Mutations in an antibody Fv modelled against biphenyl 2,3-dioxygenase

A C-terminal tyrosine stands out in an otherwise largely acidic site on the target, a biphenyl 2,3-dioxygenase from Chloroflexota (possibly just one domain of it). All structures and binding effects described here are computed, and none is measured.

Target sequence: MSEFVKVATLDQIPAGGAKLVEIDDVRVALFNVEGQIYAIEDVCTHDGGPLVEGEIVNGHEVICPRHGARFDIRTGAALSLPAFEPTNTYAVRIEGQDVLLESPY

Starting Fv: VH: EVHLVESGGALVKPGGSLKLSCAASGFLFVAKAMSWVRQTPDKRLEWVATIFASGSKTYYPDSVKGQFTISRDNAKNTLYLQMSSLKSEDTAMYYCSIRLSREEDYWGQGTSVTVSS VL: DVLMTQTPLSLPVSLGDQASISCKSSQSLPPDNGSNNLEWYLQKPGQSPKLLVYKISNLASGVPDRFSGSGSGTDFTLKISRVEAEDLGTYYCFQRLKKTRAFGGGTKLEIK

Structure prediction before any mutation:
Amino acid sequence: MSEFVKVATLDQIPAGGAKLVEIDDVRVALFNVEGQIYAIEDVCTHDGGPLVEGEIVNGHEVICPRHGARFDIRTGAALSLPAFEPTNTYAVRIEGQDVLLESPY
Amino acid sequence: EVHLVESGGALVKPGGSLKLSCAASGFLFVAKAMSWVRQTPDKRLEWVATIFASGSKTYYPDSVKGQFTISRDNAKNTLYLQMSSLKSEDTAMYYCSIRLSREEDYWGQGTSVTVSS
Amino acid sequence: DVLMTQTPLSLPVSLGDQASISCKSSQSLPPDNGSNNLEWYLQKPGQSPKLLVYKISNLASGVPDRFSGSGSGTDFTLKISRVEAEDLGTYYCFQRLKKTRAFGGGTKLEIK
Repeated sequence: MSEFVKVATLDQIPAGGAKLVEIDDVRVALFNVEGQIYAIEDVCTHDGGPLVEGEIVNGHEVICPRHGARFDIRTGAALSLPAFEPTNTYAVRIEGQDVLLESPY
Repeated sequence: EVHLVESGGALVKPGGSLKLSCAASGFLFVAKAMSWVRQTPDKRLEWVATIFASGSKTYYPDSVKGQFTISRDNAKNTLYLQMSSLKSEDTAMYYCSIRLSREEDYWGQGTSVTVSS
Repeated sequence: DVLMTQTPLSLPVSLGDQASISCKSSQSLPPDNGSNNLEWYLQKPGQSPKLLVYKISNLASGVPDRFSGSGSGTDFTLKISRVEAEDLGTYYCFQRLKKTRAFGGGTKLEIK
């Protein structure tokens, strides 16, 4: 079973907000989508660029700042070229105010 | 099938420079952090550099900081290690490595660097 | 790499013996700084190192259950309940921290 590790508190990720965390040599972008915290790997599968600072559109999609590939925050799916591979997702648990993340490794 | 192939190892004189390459295949290279590790003749293992997917985030131990530069070309699926001001203690087998998952760890076969006059 | 101390440096055994290898770290991280990524590697003669144990006690894929890892804080142990010929080689502990990584000095497991 996967280990869960505290990586943030809820107040660090307000609605519509994002936070970068680093665990086990993996950079993970946490997003608050309508009160739910989702975690995707902070990597655009087109060229390795970061996603956490990307514009959020349609409430749940992030645009890679480099070449504009869109990713579904909830599933990691690549929604537009130039990306066509999904980015990894990680399970999130909320315990009180603590945000716990499935350990990547 | 994951393959990591190091190249560029050579015999160099003290004070010299050398650039190592690691050709990668069998996984989504652009999405993965990668590392260089060296093994000295006395069989000690030393981590020397890690680079994240974007190429802009890197970590080094103090022993090689400012001397070695890790880089990557995501379009060519290639990892690099630029070494400068080489000293006899830099003599080692140099491996590139990747951790694909919590249980999947791959190392190349290494490329040999000898620093000797 | 100056952060991890392994003992013994050489461990001669007979096949079937129990073996125990110690690794002591010069520092430990607080729990909220991520997980403790203490790992063990085995390097067989003529091969590159292979992951054996991750996160102190979890066996990597394909590693037989005669291996076990344990420890906490700064003190960690790898045990082999019954040494087999395929287990011979050099064992390294490894600690992965956010900005740094370090190997222990190695323990050569060899036949008496």

HC and LC mark the binder's heavy and light chains, each numbered sequentially, and residues without a chain label belong to the target. The starting design is initially the best design so far.

Trial 1. For the HC F52->Y variant, we'd expect binding to be far weaker than that of the best design so far. In CDR-H2, HC F52 lies against E22, D25 and R27, whereas the tyrosine variant has no reliable binding pose. The added hydroxyl may lack room or a hydrogen-bond partner among these side chains.

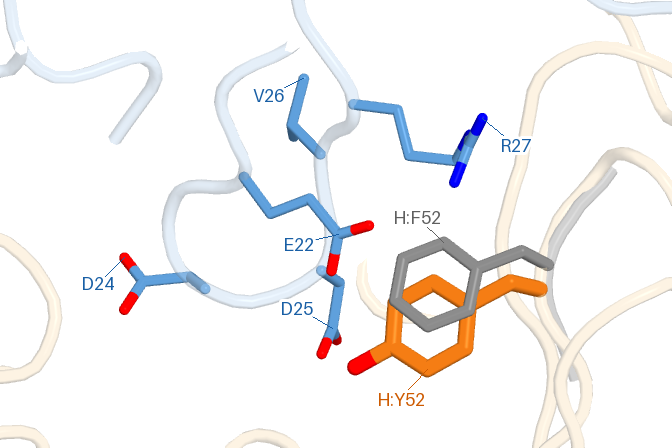
HC F52->Y near E22, D25 and R27, with the old side chain in gray, the new one in orange and target residues in blue. Throughout, dashed lines are the polar contacts of just the one model drawn; a bond that most other predictions lack is treated as absent in the text.

Trial 2. With LC R96->H, the predicted affinity falls sharply. The CDR-L3 arginine rests on D25 and forms a salt bridge with it, and the variant cannot be placed with confidence. Histidine is shorter and mostly uncharged, so it is probably a poor partner for this carboxylate.

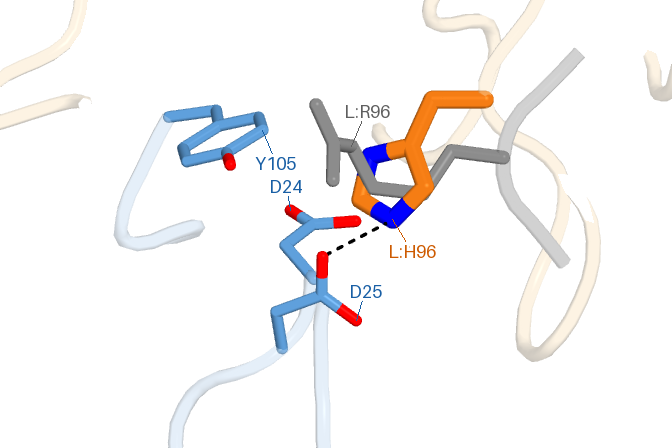
LC R96->H near D24, D25 and Y105.

Trial 3. Under HC A53->L, HC R99->F and LC K98->T, modelled binding is severely impaired. Originally, HC A53 grazes V43 and G48, LC K98 grazes E22, and HC R99 of CDR-H3 leans on Y105 with a hydrogen bond from its own backbone. No dependable pose remains. Crowding by leucine or lost positive charge could be responsible, but the effects cannot be separated.

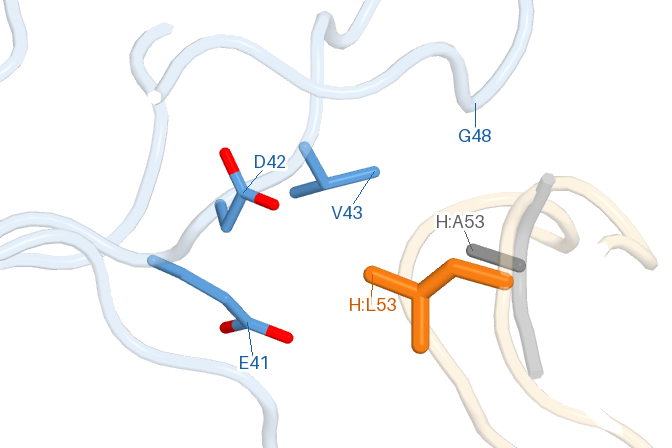
HC A53->L near D42, V43 and G48, with the variant laid onto the earlier design's pose.

Trial 4. The variant with LC S35->Q, LC K55->Y and LC R101->N is predicted to bind much less tightly. Before mutation, LC K55 in CDR-L2 bridges to E3 and D24 and hydrogen-bonds to S103 and the Y105 backbone. LC R101 pairs with D25, while LC S35 makes only glancing contact. The variant's pose is uncertain, plausibly because positive charges are removed from beside acidic residues, though no single mutation can be blamed.

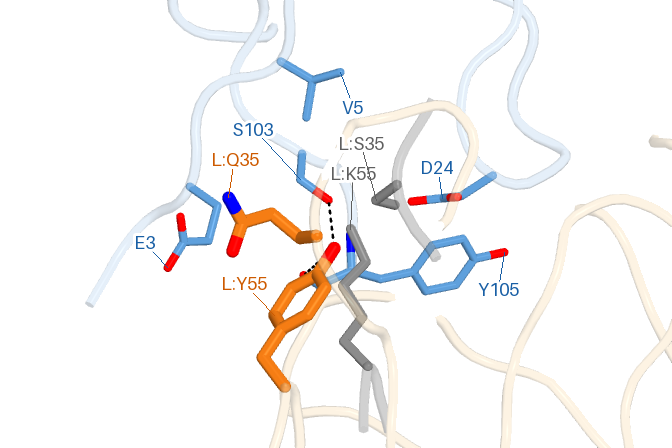
LC K55->Y and LC S35->Q near E3, D24, S103 and Y105.

Trial 5. For HC G55->D, we'd expect binding on par with the best design so far. The CDR-H2 glycine has no stable contact, and the aspartate only brushes R27, G48 and P50. HC S54 trades its backbone bond with G48 for hydrogen bonds to D42, and LC R96 settles on Y105, but HC F52 and HC Y59 stop packing against E22. Gains and losses appear to cancel, and the mutation is not kept.

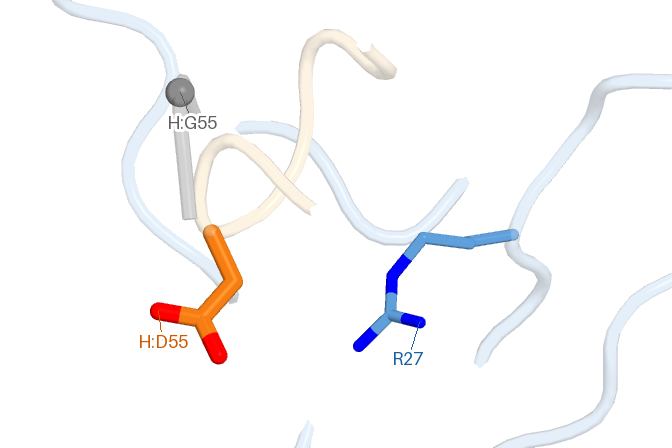
HC G55->D near R27, with the old binder laid onto the new pose.

Trial 6. With HC K57->L, the computed affinity stays about where it was. Leucine lies against R27, which the CDR-H2 lysine hardly reaches, while HC R102 loses its packing on S2 and its bond to the S103 backbone. Nonpolar contact with the arginine seems to bring no net benefit, and the lysine stays.

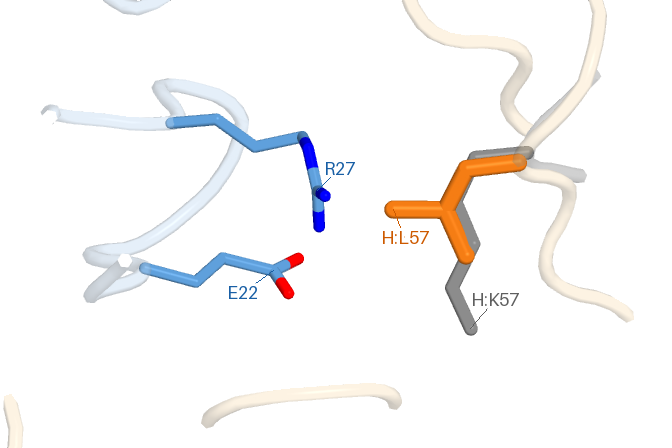
HC K57->L near E22 and R27.

Trial 7. Predicted binding under HC L28->I, HC A31->F and HC R99->K is greatly impaired. In the best design so far, the CDR-H1 residues HC L28 and HC A31 sit on T45 and V43, respectively, and HC R99 sits on Y105. The variant finds no convincing pose. Phenylalanine may be too bulky beside V43, although the other mutations also alter packing side chains.

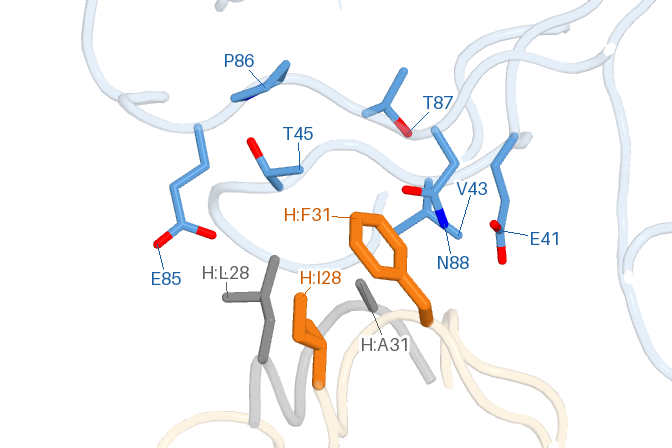
HC A31->F and HC L28->I near V43, T45 and E85.

Trial 8. The variant with HC A31->V, HC R99->S and LC S35->G is expected to bind far less tightly. It enlarges the side chain facing V43, shortens the one on Y105 and removes a CDR-L1 hydroxyl near E3, and its pose is unresolved. As in trials 3 and 7, replacing HC R99 accompanies a large predicted loss, which suggests a role for the arginine without isolating it.

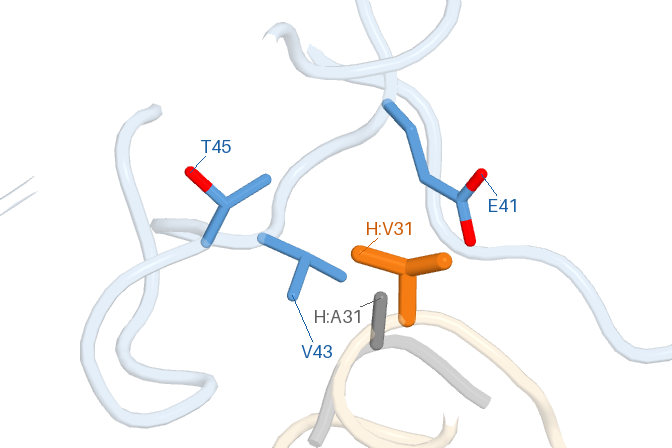
HC A31->V near E41, V43 and T45.

Trial 9. For HC L28->S, we'd expect much weaker binding. Leucine covers T45, and with serine the complex is no longer modelled reliably. This lone mutation suggests that the position needs a nonpolar side chain long enough to reach the threonine.

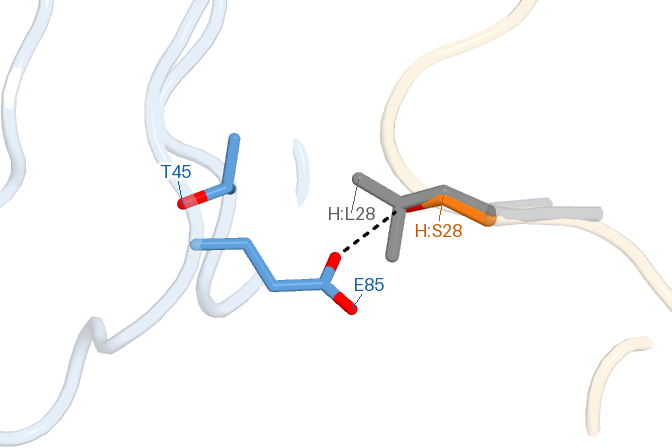
HC L28->S near T45 and E85.

Trial 10. With HC V30->Q, HC L100->I and LC N37->R, the predicted affinity rises. Where valine simply rests on T45 and D47, HC Q30 hydrogen-bonds to the backbone of T45 and H46 and still touches D47. In CDR-L1, LC R37 replaces a hydrogen bond to D24 with salt bridges to E3 and D24, and nearby LC S35 gains hydrogen bonds to E3. HC I100 loses the leucine's faint contact with Y105, HC A31 eases off V43, and HC R102 leaves S2. The longer polar side chains plausibly suit the exposed backbone and carboxylates, but the credit cannot be divided. All three mutations are carried forward.

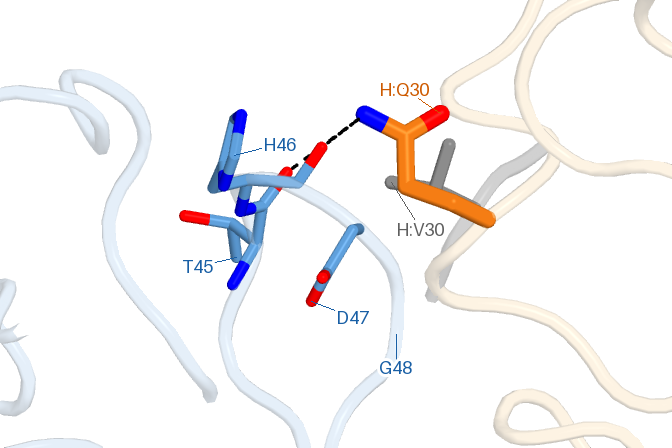
HC V30->Q near T45, H46 and D47.

Trial 11. Modelled binding under LC S35->I is impaired. Isoleucine packs against V5 but gives up the serine's hydrogen bonds to E3, and LC R37 loses its salt bridge there as well. HC R99 also loses its bond to Y105. New bonds from HC R102 to S2 and from LC R37 to the Y105 backbone apparently do not compensate. Serine, which may help organize the contacts around E3, is retained.

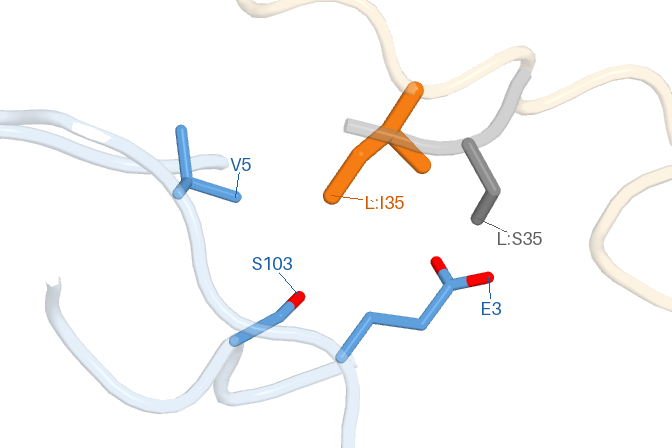
LC S35->I near E3, V5 and S103.

Trial 12. The HC G55->D variant, now built on the trial 10 design, is predicted to bind more tightly. Aspartate again only skims R27, G48 and P50, where glycine has no lasting contact. HC S54 gains packing on R27 and hydrogen bonds to D42, while HC R99 loses its bond to Y105 and LC R37 its packing on D24. Unlike in trial 5, no packing on E22 is lost, which may explain the different result. The mutation probably acts indirectly through the loop, and it is carried forward.

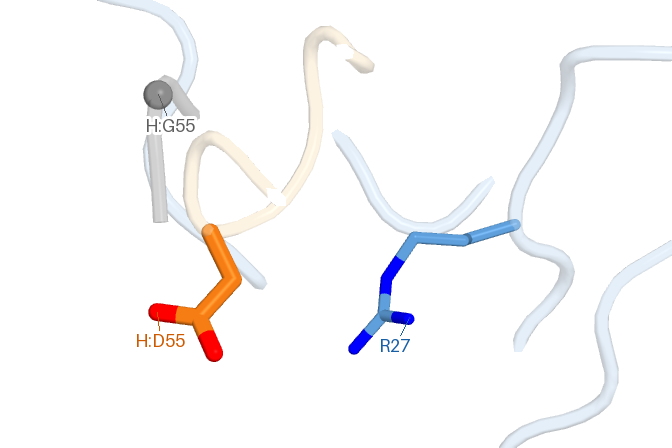
HC G55->D near R27, with the old binder laid onto the new pose.

Trial 13. For HC F52->L, HC S54->G and LC K98->Q together, we'd expect binding comparable to the best design so far. Leucine keeps the phenylalanine's contacts with E22, D25 and R27 but loses V26. Glycine gives up the serine's hold on R27 and D42 for a backbone bond with G48. LC Q98 hydrogen-bonds to E22, which the lysine only grazes, and HC R99 regains its bond to Y105. These exchanges seem to balance, and none of the mutations is kept.

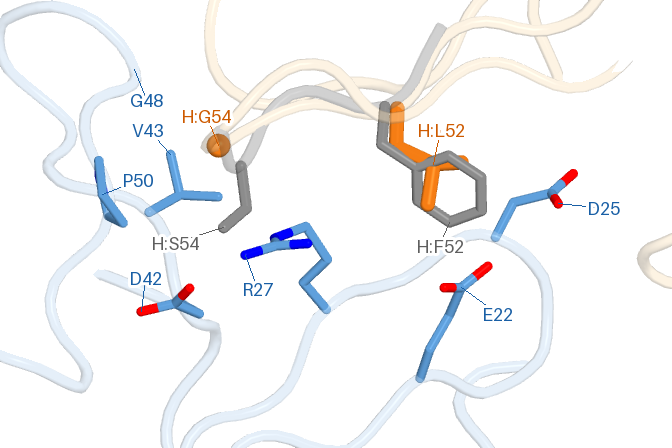
HC S54->G and HC F52->L near E22, R27, D42 and G48.

Trial 14. With HC L28->N, HC F52->L and HC R102->K, the computed affinity falls. Asparagine loses the leucine's packing on T45 and E85, HC L52 again misses V26, and HC K102 rests on Y105 as the arginine does. LC K98 gains packing on E22, while HC S54 loses it on D42 and LC R96 on Y105. Given trials 9 and 13, losing HC L28 is the likeliest cause, though it is not isolated here.

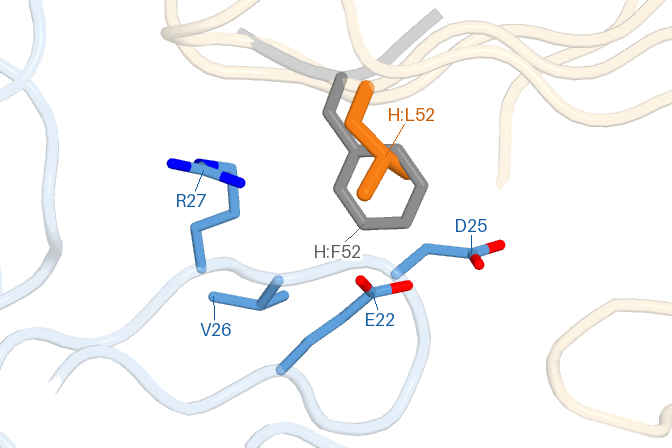
HC F52->L near E22, D25, V26 and R27.

Trial 15. Predicted binding under HC S54->T is severely impaired. Threonine touches R27 and P50 and keeps the bond to the D42 backbone, but loses the serine's hydrogen bonds to R27 and the D42 side chain. Packing of HC Y59 on E22 and LC R96 on Y105 also disappears, although LC R37 regains it on D24. Since glycine is tolerated in trial 13, crowding by the added methyl may matter more than the lost bonds alone.

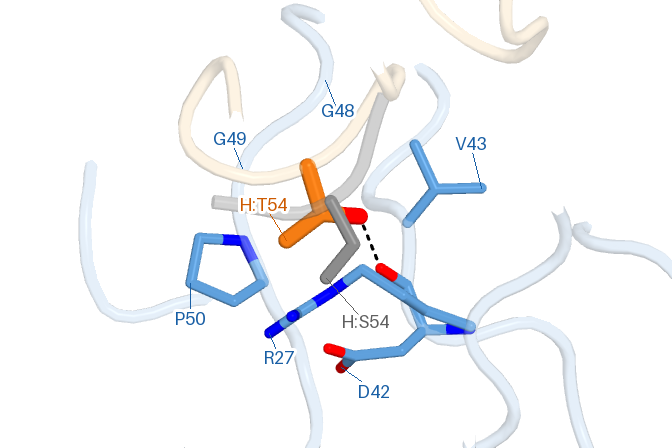
HC S54->T near R27, D42 and P50.

The best design overall comes from trial 12 and carries HC V30->Q, HC G55->D, HC L100->I and LC N37->R. Its interface is modelled with confidence, and it is predicted to bind far more strongly than the starting design.

Final Fv: VH: EVHLVESGGALVKPGGSLKLSCAASGFLFQAKAMSWVRQTPDKRLEWVATIFASDSKTYYPDSVKGQFTISRDNAKNTLYLQMSSLKSEDTAMYYCSIRISREEDYWGQGTSVTVSS VL: DVLMTQTPLSLPVSLGDQASISCKSSQSLPPDNGSNRLEWYLQKPGQSPKLLVYKISNLASGVPDRFSGSGSGTDFTLKISRVEAEDLGTYYCFQRLKKTRAFGGGTKLEIK

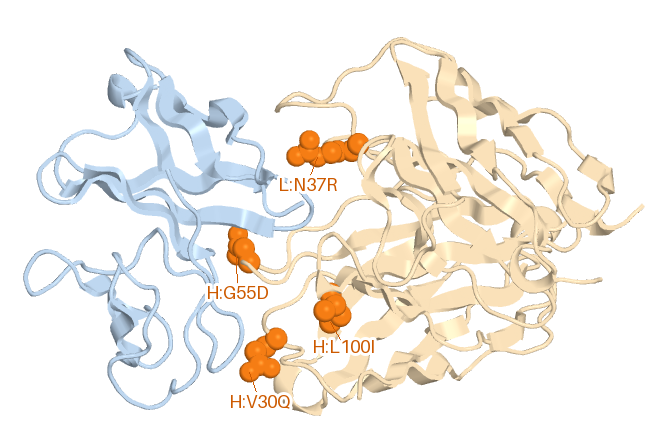
The final complex, with the target in pale blue, the binder in pale orange and the side chains that differ from the start as orange spheres.

The predictions favor a binder that meets the acidic residues with long, positive side chains: LC R96 and LC R101 at D25, LC R37 at E3 and D24, and LC K55 at E3. They also favor a hydrogen-bonding LC S35 beside E3, HC Q30 along the backbone of T45 and H46, and arginines against Y105, notably HC R99. Several of these preferences rest only on combined mutations.

On the heavy chain, the models prefer leucine at HC 28 over T45, a nonpolar residue at HC 52 across E22, D25 and R27, and a small, unbranched one at HC 54 near D42. Aspartate at HC 55 helps only once the trial 10 mutations are present. The predictions argue against a short polar residue at HC 28, tyrosine at HC 52, threonine at HC 54, isoleucine at LC 35, histidine at LC 96 and, more tentatively, added bulk at HC 31 or HC 53.